The surface this binder covered is a mostly helical patch on a tetratricopeptide repeat protein from a Gammaproteobacteria bacterium, where leucines and small loop residues lie among charged side chains. The binder was a 66-residue minibinder that met the patch with its first and fourth helices.

Target sequence: MMRACLLWALPFAVLAHPALETRIDDLNRAIAKTPTSAQLYLRRGYLHAQHGKTDQARQDYETAQQFSDGTNVRVALGNLYLHKGDHLKAHESFKAALAKSKDSSPAWLGQAKTAIALGAYELATLSYNRYLKFSNNPQPGYLAAAVRAIAPYDRKAAIELLNDGLKKFGPVPTLTALADELGPLSLIK

Starting binder: ALEDLQRIQAAAQGGASPEELRRMLREFADRYFPPGARREEFLRAVEASDDPAHLFRLLFKYDFFD

The two are predicted to dock like this:
Amino acid sequence: MMRACLLWALPFAVLAHPALETRIDDLNRAIAKTPTSAQLYLRRGYLHAQHGKTDQARQDYETAQQFSDGTNVRVALGNLYLHKGDHLKAHESFKAALAKSKDSSPAWLGQAKTAIALGAYELATLSYNRYLKFSNNPQPGYLAAAVRAIAPYDRKAAIELLNDGLKKFGPVPTLTALADELGPLSLIK
Amino acid sequence: ALEDLQRIQAAAQGGASPEELRRMLREFADRYFPPGARREEFLRAVEASDDPAHLFRLLFKYDFFD
């Protein structure tokens, strides 16, 4: 029974692979015609990053940056460095993105995740609150993951962030289950 | 500031003493913190800590506070 389910998955995975190569080939052709378009390098870099081609994504983002150094390029580089575990480069990339656009919710979310990885939990709390402020569709799952990551190292910061999330989202199951794990929120009162 | 942050990170990972890290953080403040309450707050936190991991994390506490 379980093996039959895996056989069903394989044909769809194979079909998705040729679609990626076609999209990369289309971008290669477009870049050959317009080799200074930051947007084309950003698009190719994104496709490479989605499919685990981290070094190719980095090269494309850095090339895009040479032609147009905007908020989106710095967020893309920040996310890539965060994925690679280069948290100082990630931090500086998101900081630079936020210098260009202080209301960038993707940059605040990236900075928050990077701050957790650096153990900078006060920055993480501030960054998640800014993400909540500027995001049109904030996700309680990102906040819950952050609270779980912070709690073993800075329980006070974790509880403060959870309370901010409860104010924003209400007592959704993701956050109430987490409140039960951490103990009574009355410790903050 | 990336190169200075990388140097401090390498020192912390390499087992630098709290004393050595405090010296590096004081130099970082001299270079990147303008005079004022935030700089003084940072320096007080630096002198109050004997934990290398905590000292390293202080570098990120004040980036976005105004």

All structures here were computed, as was the direction of every change in binding, and no measurement confirmed them. Each trial edited the best design so far, called the template, and was compared with it.

## Trial 1: F64A/D66N

Binder Phe64 lay against target Lys95, Leu98, Trp108, Gln111 and Leu123, while binder Asp66, at the chain's end, had no lasting contact. The pair was predicted to impair binding and was dropped. Neither new residue held on to the target. Losing the ring's broad nonpolar contact was the likely cost.

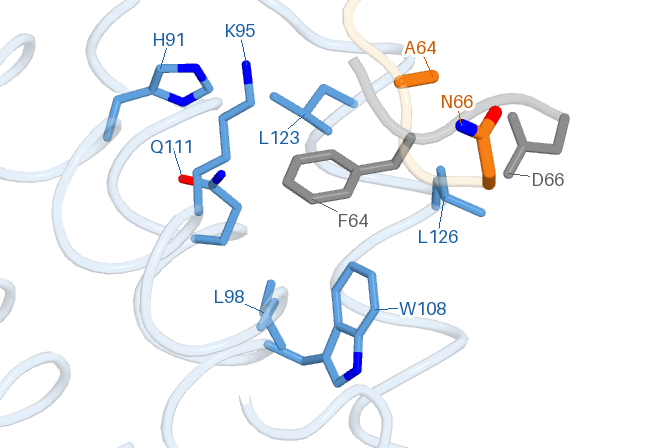
F64A/D66N near target Lys95, Trp108 and Leu123, with old side chains gray, new ones orange and target residues blue. The close-ups each come from a single predicted structure, whose polar contacts are dashed; the discussion ignores those that don't recur across predictions.

## Trial 2: F60Y/D63N

Binder Phe60 sat among target Leu88, His91, Leu118 and Ala120. Binder Asp63 hydrogen-bonded to target His91 and formed a salt bridge with Lys95. By the model, this variant was far less likely to bind, and it could not be placed reliably on the target. An added hydroxyl in a greasy site and a lost charge were both plausible causes.

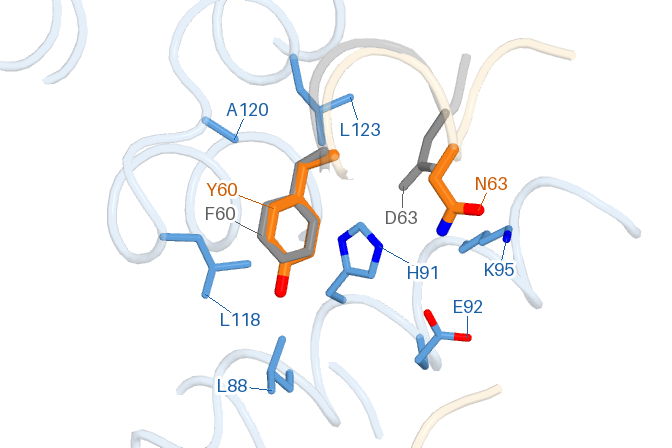
F60Y/D63N with target Leu88, His91, Lys95 and Leu118.

## Trial 3: L2N/R57H

Binder Leu2 rested on target Leu88, Lys89 and Glu92, and binder Arg57 on target Gly119. The predicted effect was strongly negative, with no trustworthy arrangement to inspect. Asparagine may have covered the target leucine poorly, or histidine may have lacked arginine's reach.

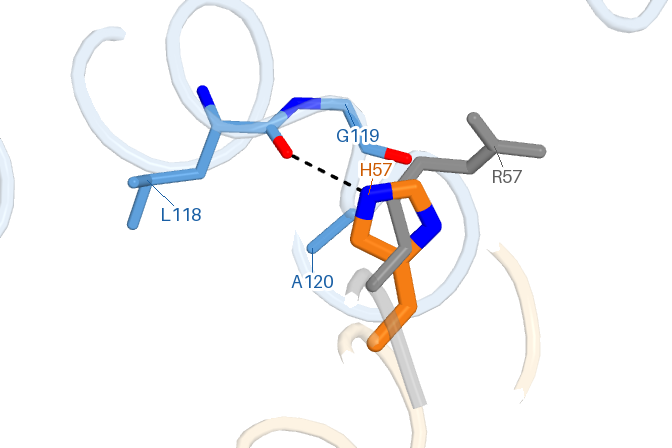
R57H beside target Leu118, Gly119 and Ala120.

## Trial 4: L2K/F56L

Binder Leu2 was replaced again, this time along with Phe56, which only grazed target Leu88 and Leu118. These edits were predicted to impair binding severely, and the binder's position became uncertain. Lysine might have been repelled by target Lys89, and the ring at 56 might have mattered more than its light contact suggested.

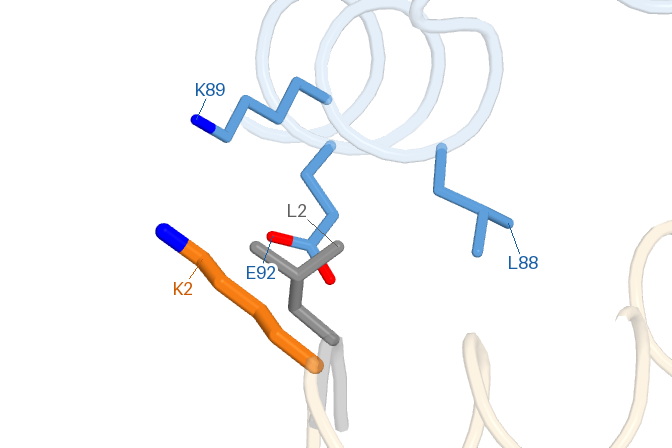
L2K beside target Leu88, Lys89 and Glu92.

## Trial 5: R57M/K61V

Binder Arg57 covered target Gly119, while binder Lys61 lay along target Glu122 and paired with its charge. The model made binding much less likely and gave no dependable complex, so the starting design remained the template. Valine cannot form that salt bridge and suits helices poorly, though the arginine's loss may also have counted.

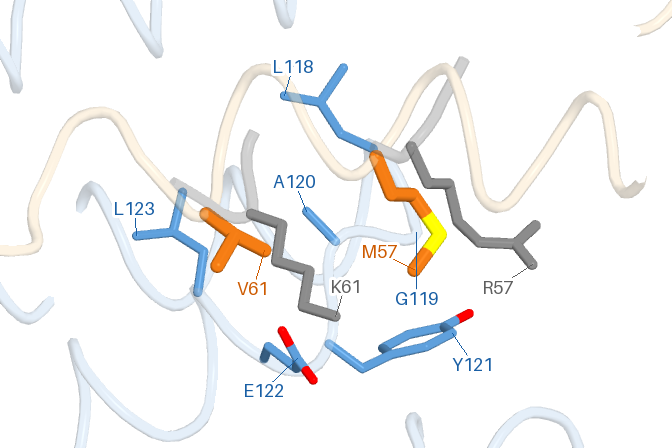
R57M/K61V along target Gly119, Ala120 and Glu122.

## Trial 6: F56W/D63N

These edits replaced binder Phe56, at the fringe of target Leu88 and Leu118, and binder Asp63, the partner of target His91 and Lys95. Predicted binding was essentially unchanged, and the template stayed.

Trp56 settled against target Leu88 and hydrogen-bonded to the backbone of Leu118. Asn63 made a hydrogen bond to target Lys95 but lost the salt bridge and the bond to His91. A gain and a loss may have cancelled. Since D63N was tolerated here, F60Y became the likelier culprit in trial 2.

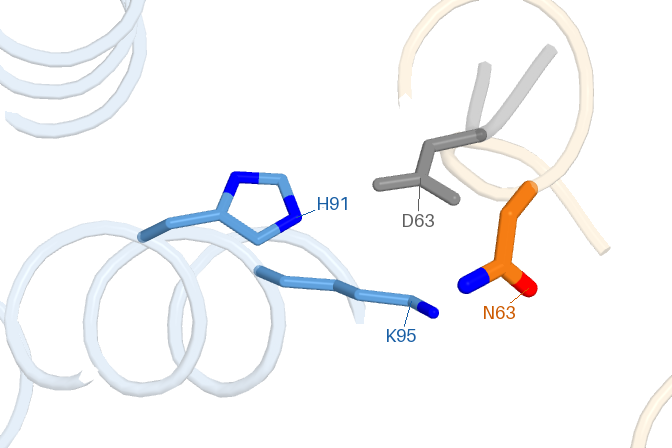
D63N facing target His91 and Lys95.

## Trial 7: F60I/F64A

Two binder rings were removed together: Phe60, from among target Leu88, His91, Leu118 and Ala120, and Phe64, from the patch around target Trp108. The predicted effect was positive, and this became the template.

Ile60 kept to target Leu118 and Ala120, and Ala64 touched only Leu123. Elsewhere, binder Gln6 reached target Leu88 and binder Arg57 reached Ala120, while binder Asp63 drew near the like-charged target Glu92. Smaller side chains perhaps let the binder settle differently. F64A had also been in the unfavorable trial 1, so its effect probably depended on its neighbors.

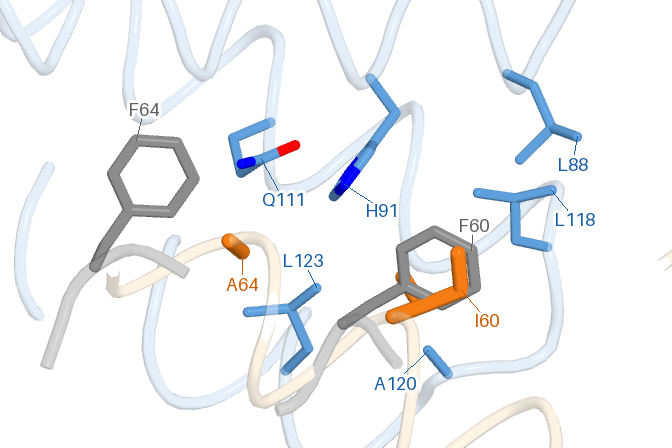
F60I/F64A near target Leu118, Ala120 and Leu123, with the old binder laid onto the new pose.

## Trial 8: Q6R/D66N

Binder Gln6 now leaned on target Leu88, and binder Asp66 just brushed target Lys95. The edited binder was more likely to bind, by the model, and both edits were carried forward.

Arg6 preserved the Leu88 contact and added a salt bridge to target Asp86, whereas Asn66 remained peripheral. Arginine was the likelier contributor, since its long stem can cover a leucine while its tip reaches an acid.

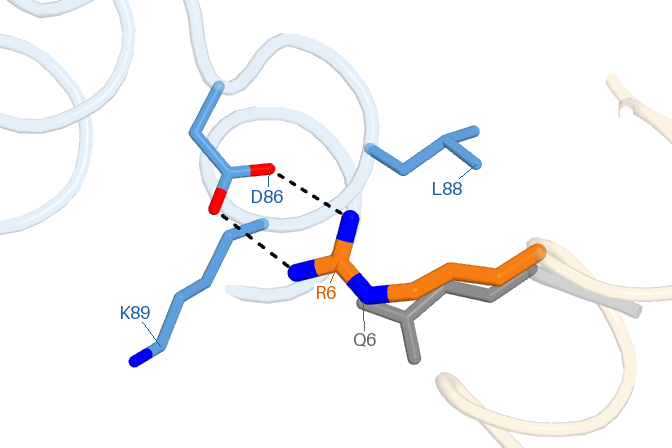
Q6R with target Asp86, Leu88 and Lys89.

## Trial 9: L2V/F56S

Binder Leu2 spanned target Leu88, Lys89 and Glu92, and binder Phe56 still skimmed Leu88 and Leu118. Shrinking both was predicted to impair binding heavily, and they were left as before. Val2 reached only target Glu92, and Ser56 had no persistent contact. Both had withdrawn from target Leu88, probably leaving it poorly covered.

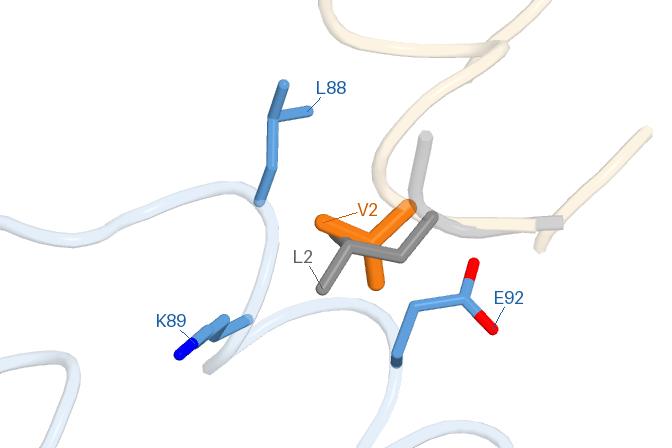
L2V beside target Leu88, Lys89 and Glu92.

## Trial 10: A12L/F56W

Binder Ala12 made no regular contact with the target, and binder Phe56 met Leu88 and Leu118 only lightly. This combination was predicted to improve binding and became the template.

Leu12 stayed off the interface. Trp56 again lay on target Leu88 and bonded to the Leu118 backbone, as its ring NH allows and phenylalanine cannot. That probably outweighed small packing losses at binder Leu5 and Asp63, though Leu12 could have helped within the binder's fold.

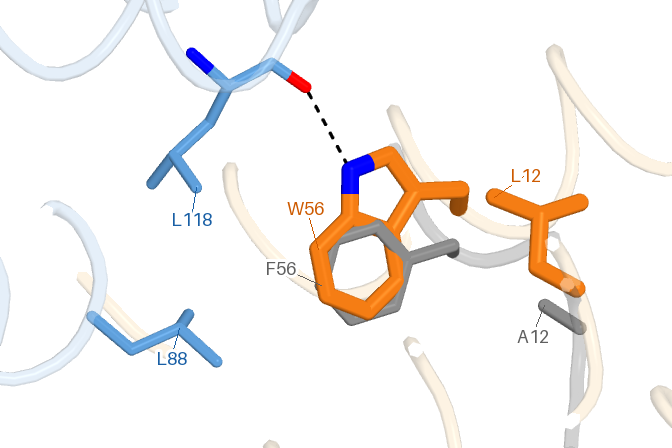
F56W/A12L, with target Leu88 and Leu118.

## Trial 11: A1R/A37P

Neither binder Ala1 nor Ala37, in the third helix, engaged the target. The predicted effect was neutral, and neither edit was kept. Arg1 came near target Lys95, a like charge, and Pro37 stayed clear of the target. The loose chain end may have made that repulsion easy to tolerate.

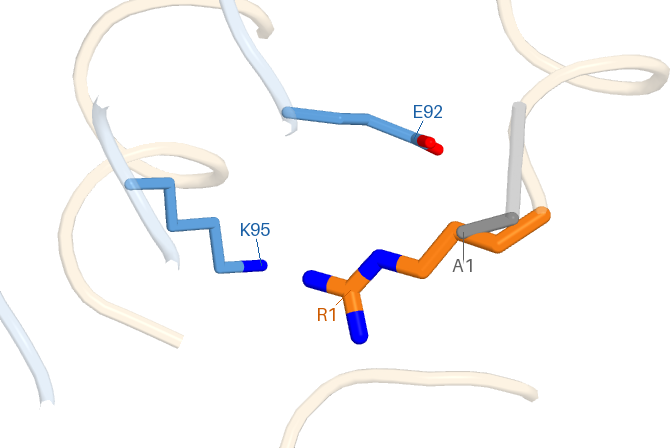
A1R near target Glu92 and Lys95.

## Trial 12: R6S/W56V

Binder Arg6 paired with target Asp86, binder Trp56 bonded to the target Leu118 backbone, and both covered Leu88. Binding became far less likely, by the model, and the template was retained.

Ser6 merely brushed target Lys89, and Val56 hardly reached Leu88 or Leu118. Binder Leu5, Ile8 and Gln9 picked up contacts, but Leu2, Ile60 and Lys61 lost some packing. Removing both polar links along with their bulk apparently unsettled the wider interface.

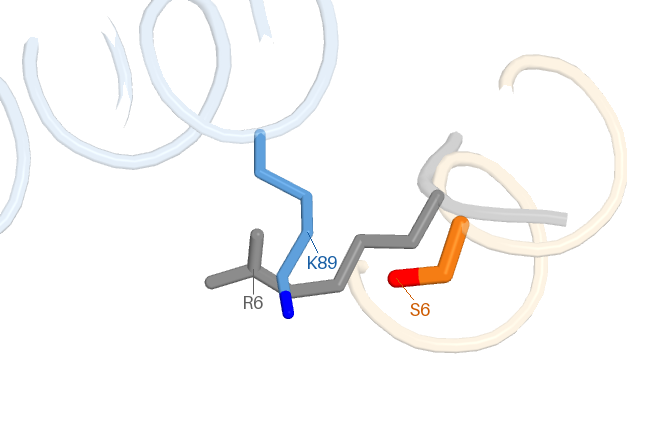
R6S near target Lys89, with the old binder laid onto the new pose.

## Trial 13: E3A/R7A

Binder Glu3 and Arg7, on the first helix, had no stable partners on the target. The swap left predicted binding about level and was not adopted. The alanines made no contact either, and binder Phe65 gained one with target Leu126. These charges seemed dispensable, at least as a pair.

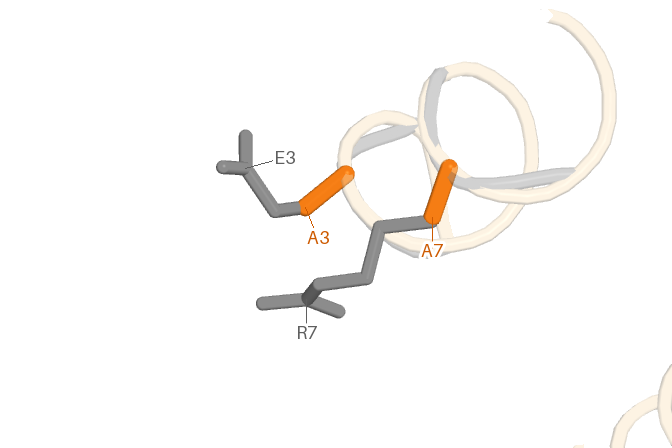
E3A/R7A, with no target residue close enough to draw.

## Trial 14: R6H/D63W

Binder Arg6 held target Asp86 and Leu88. Binder Asp63 bonded to target His91 and Lys95, though it sat near Glu92. The predicted effect was sharply negative, so the template stood.

His6 still touched target Leu88, and Trp63 lay against Glu92 and hydrogen-bonded to it. Both salt bridges were gone, however, and the new contacts presumably could not replace them.

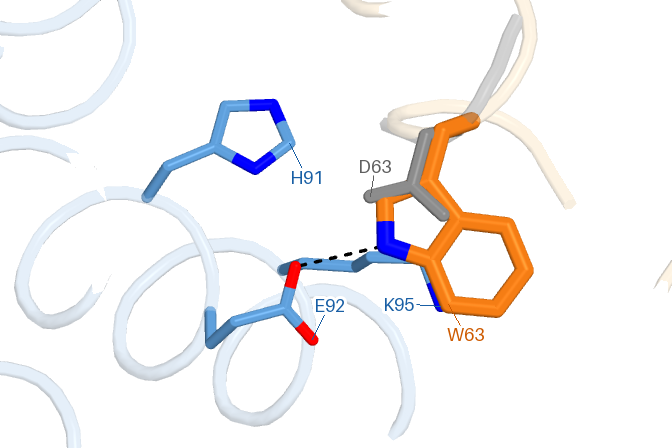
D63W among target His91, Glu92 and Lys95.

## Trial 15: L5A/A64L

Binder Leu5 rested on target Leu88, and binder Ala64 on target Leu123. These edits were predicted to impair binding and were discarded.

Ala5 still touched Leu88, while Leu64 spread across target His91, Lys95, Trp108, Gln111 and Leu123. The contacts alone did not explain the decline. Thinner cover of Leu88 or crowding at 64 were both possible.

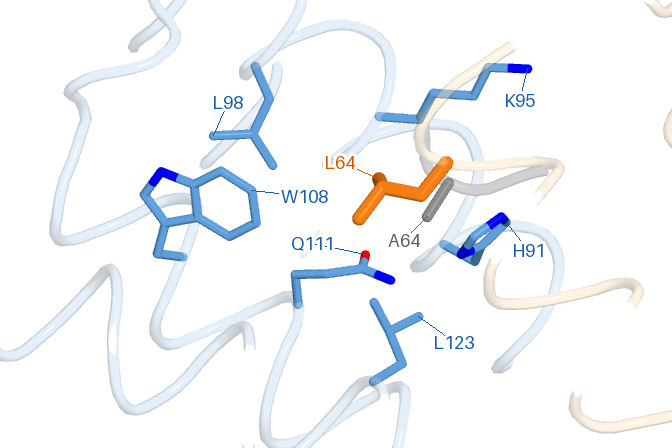
A64L among target His91, Lys95, Trp108, Gln111 and Leu123.

## The overall best design

The best design came from trial 10 and carried Q6R/A12L/F56W/F60I/F64A/D66N. It was far more likely to bind than the start, by the model, and its interface was predicted with confidence.

Final binder: ALEDLRRIQAALQGGASPEELRRMLREFADRYFPPGARREEFLRAVEASDDPAHLWRLLIKYDAFN

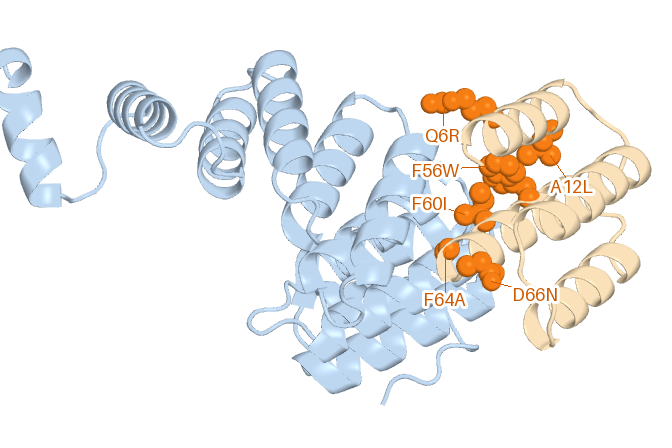
The whole final complex, with the target pale blue, the binder pale orange and side chains that differ from the start as orange spheres.

## What this target wants

Every trial changed two residues, so these preferences are inferences. The predictions favored thorough cover of target Leu88 by binder Leu2, Leu5, Arg6, Gln9 and Trp56. Position 6 suited a long cation that reached target Asp86, and 56 suited a large aromatic able to donate a hydrogen bond to the target Leu118 backbone.

Along the fourth helix, they favored isoleucine at 60 together with alanine at 64, over target Leu118, Ala120 and Leu123, with binder Phe65 against target Trp108 and Leu123. They also supported keeping binder Arg57 over target Gly119 and Ala120, Lys61 opposite target Glu122, and Asp63 beside target His91 and Lys95.

The predictions argued against shorter or polar residues at binder position 2, nonaromatic residues at 56, tyrosine at 60, and giving up salt bridges with little in return. Extra contact at 64 did not guarantee better predicted binding, and edits at 1, 3, 7 and 37 made little difference.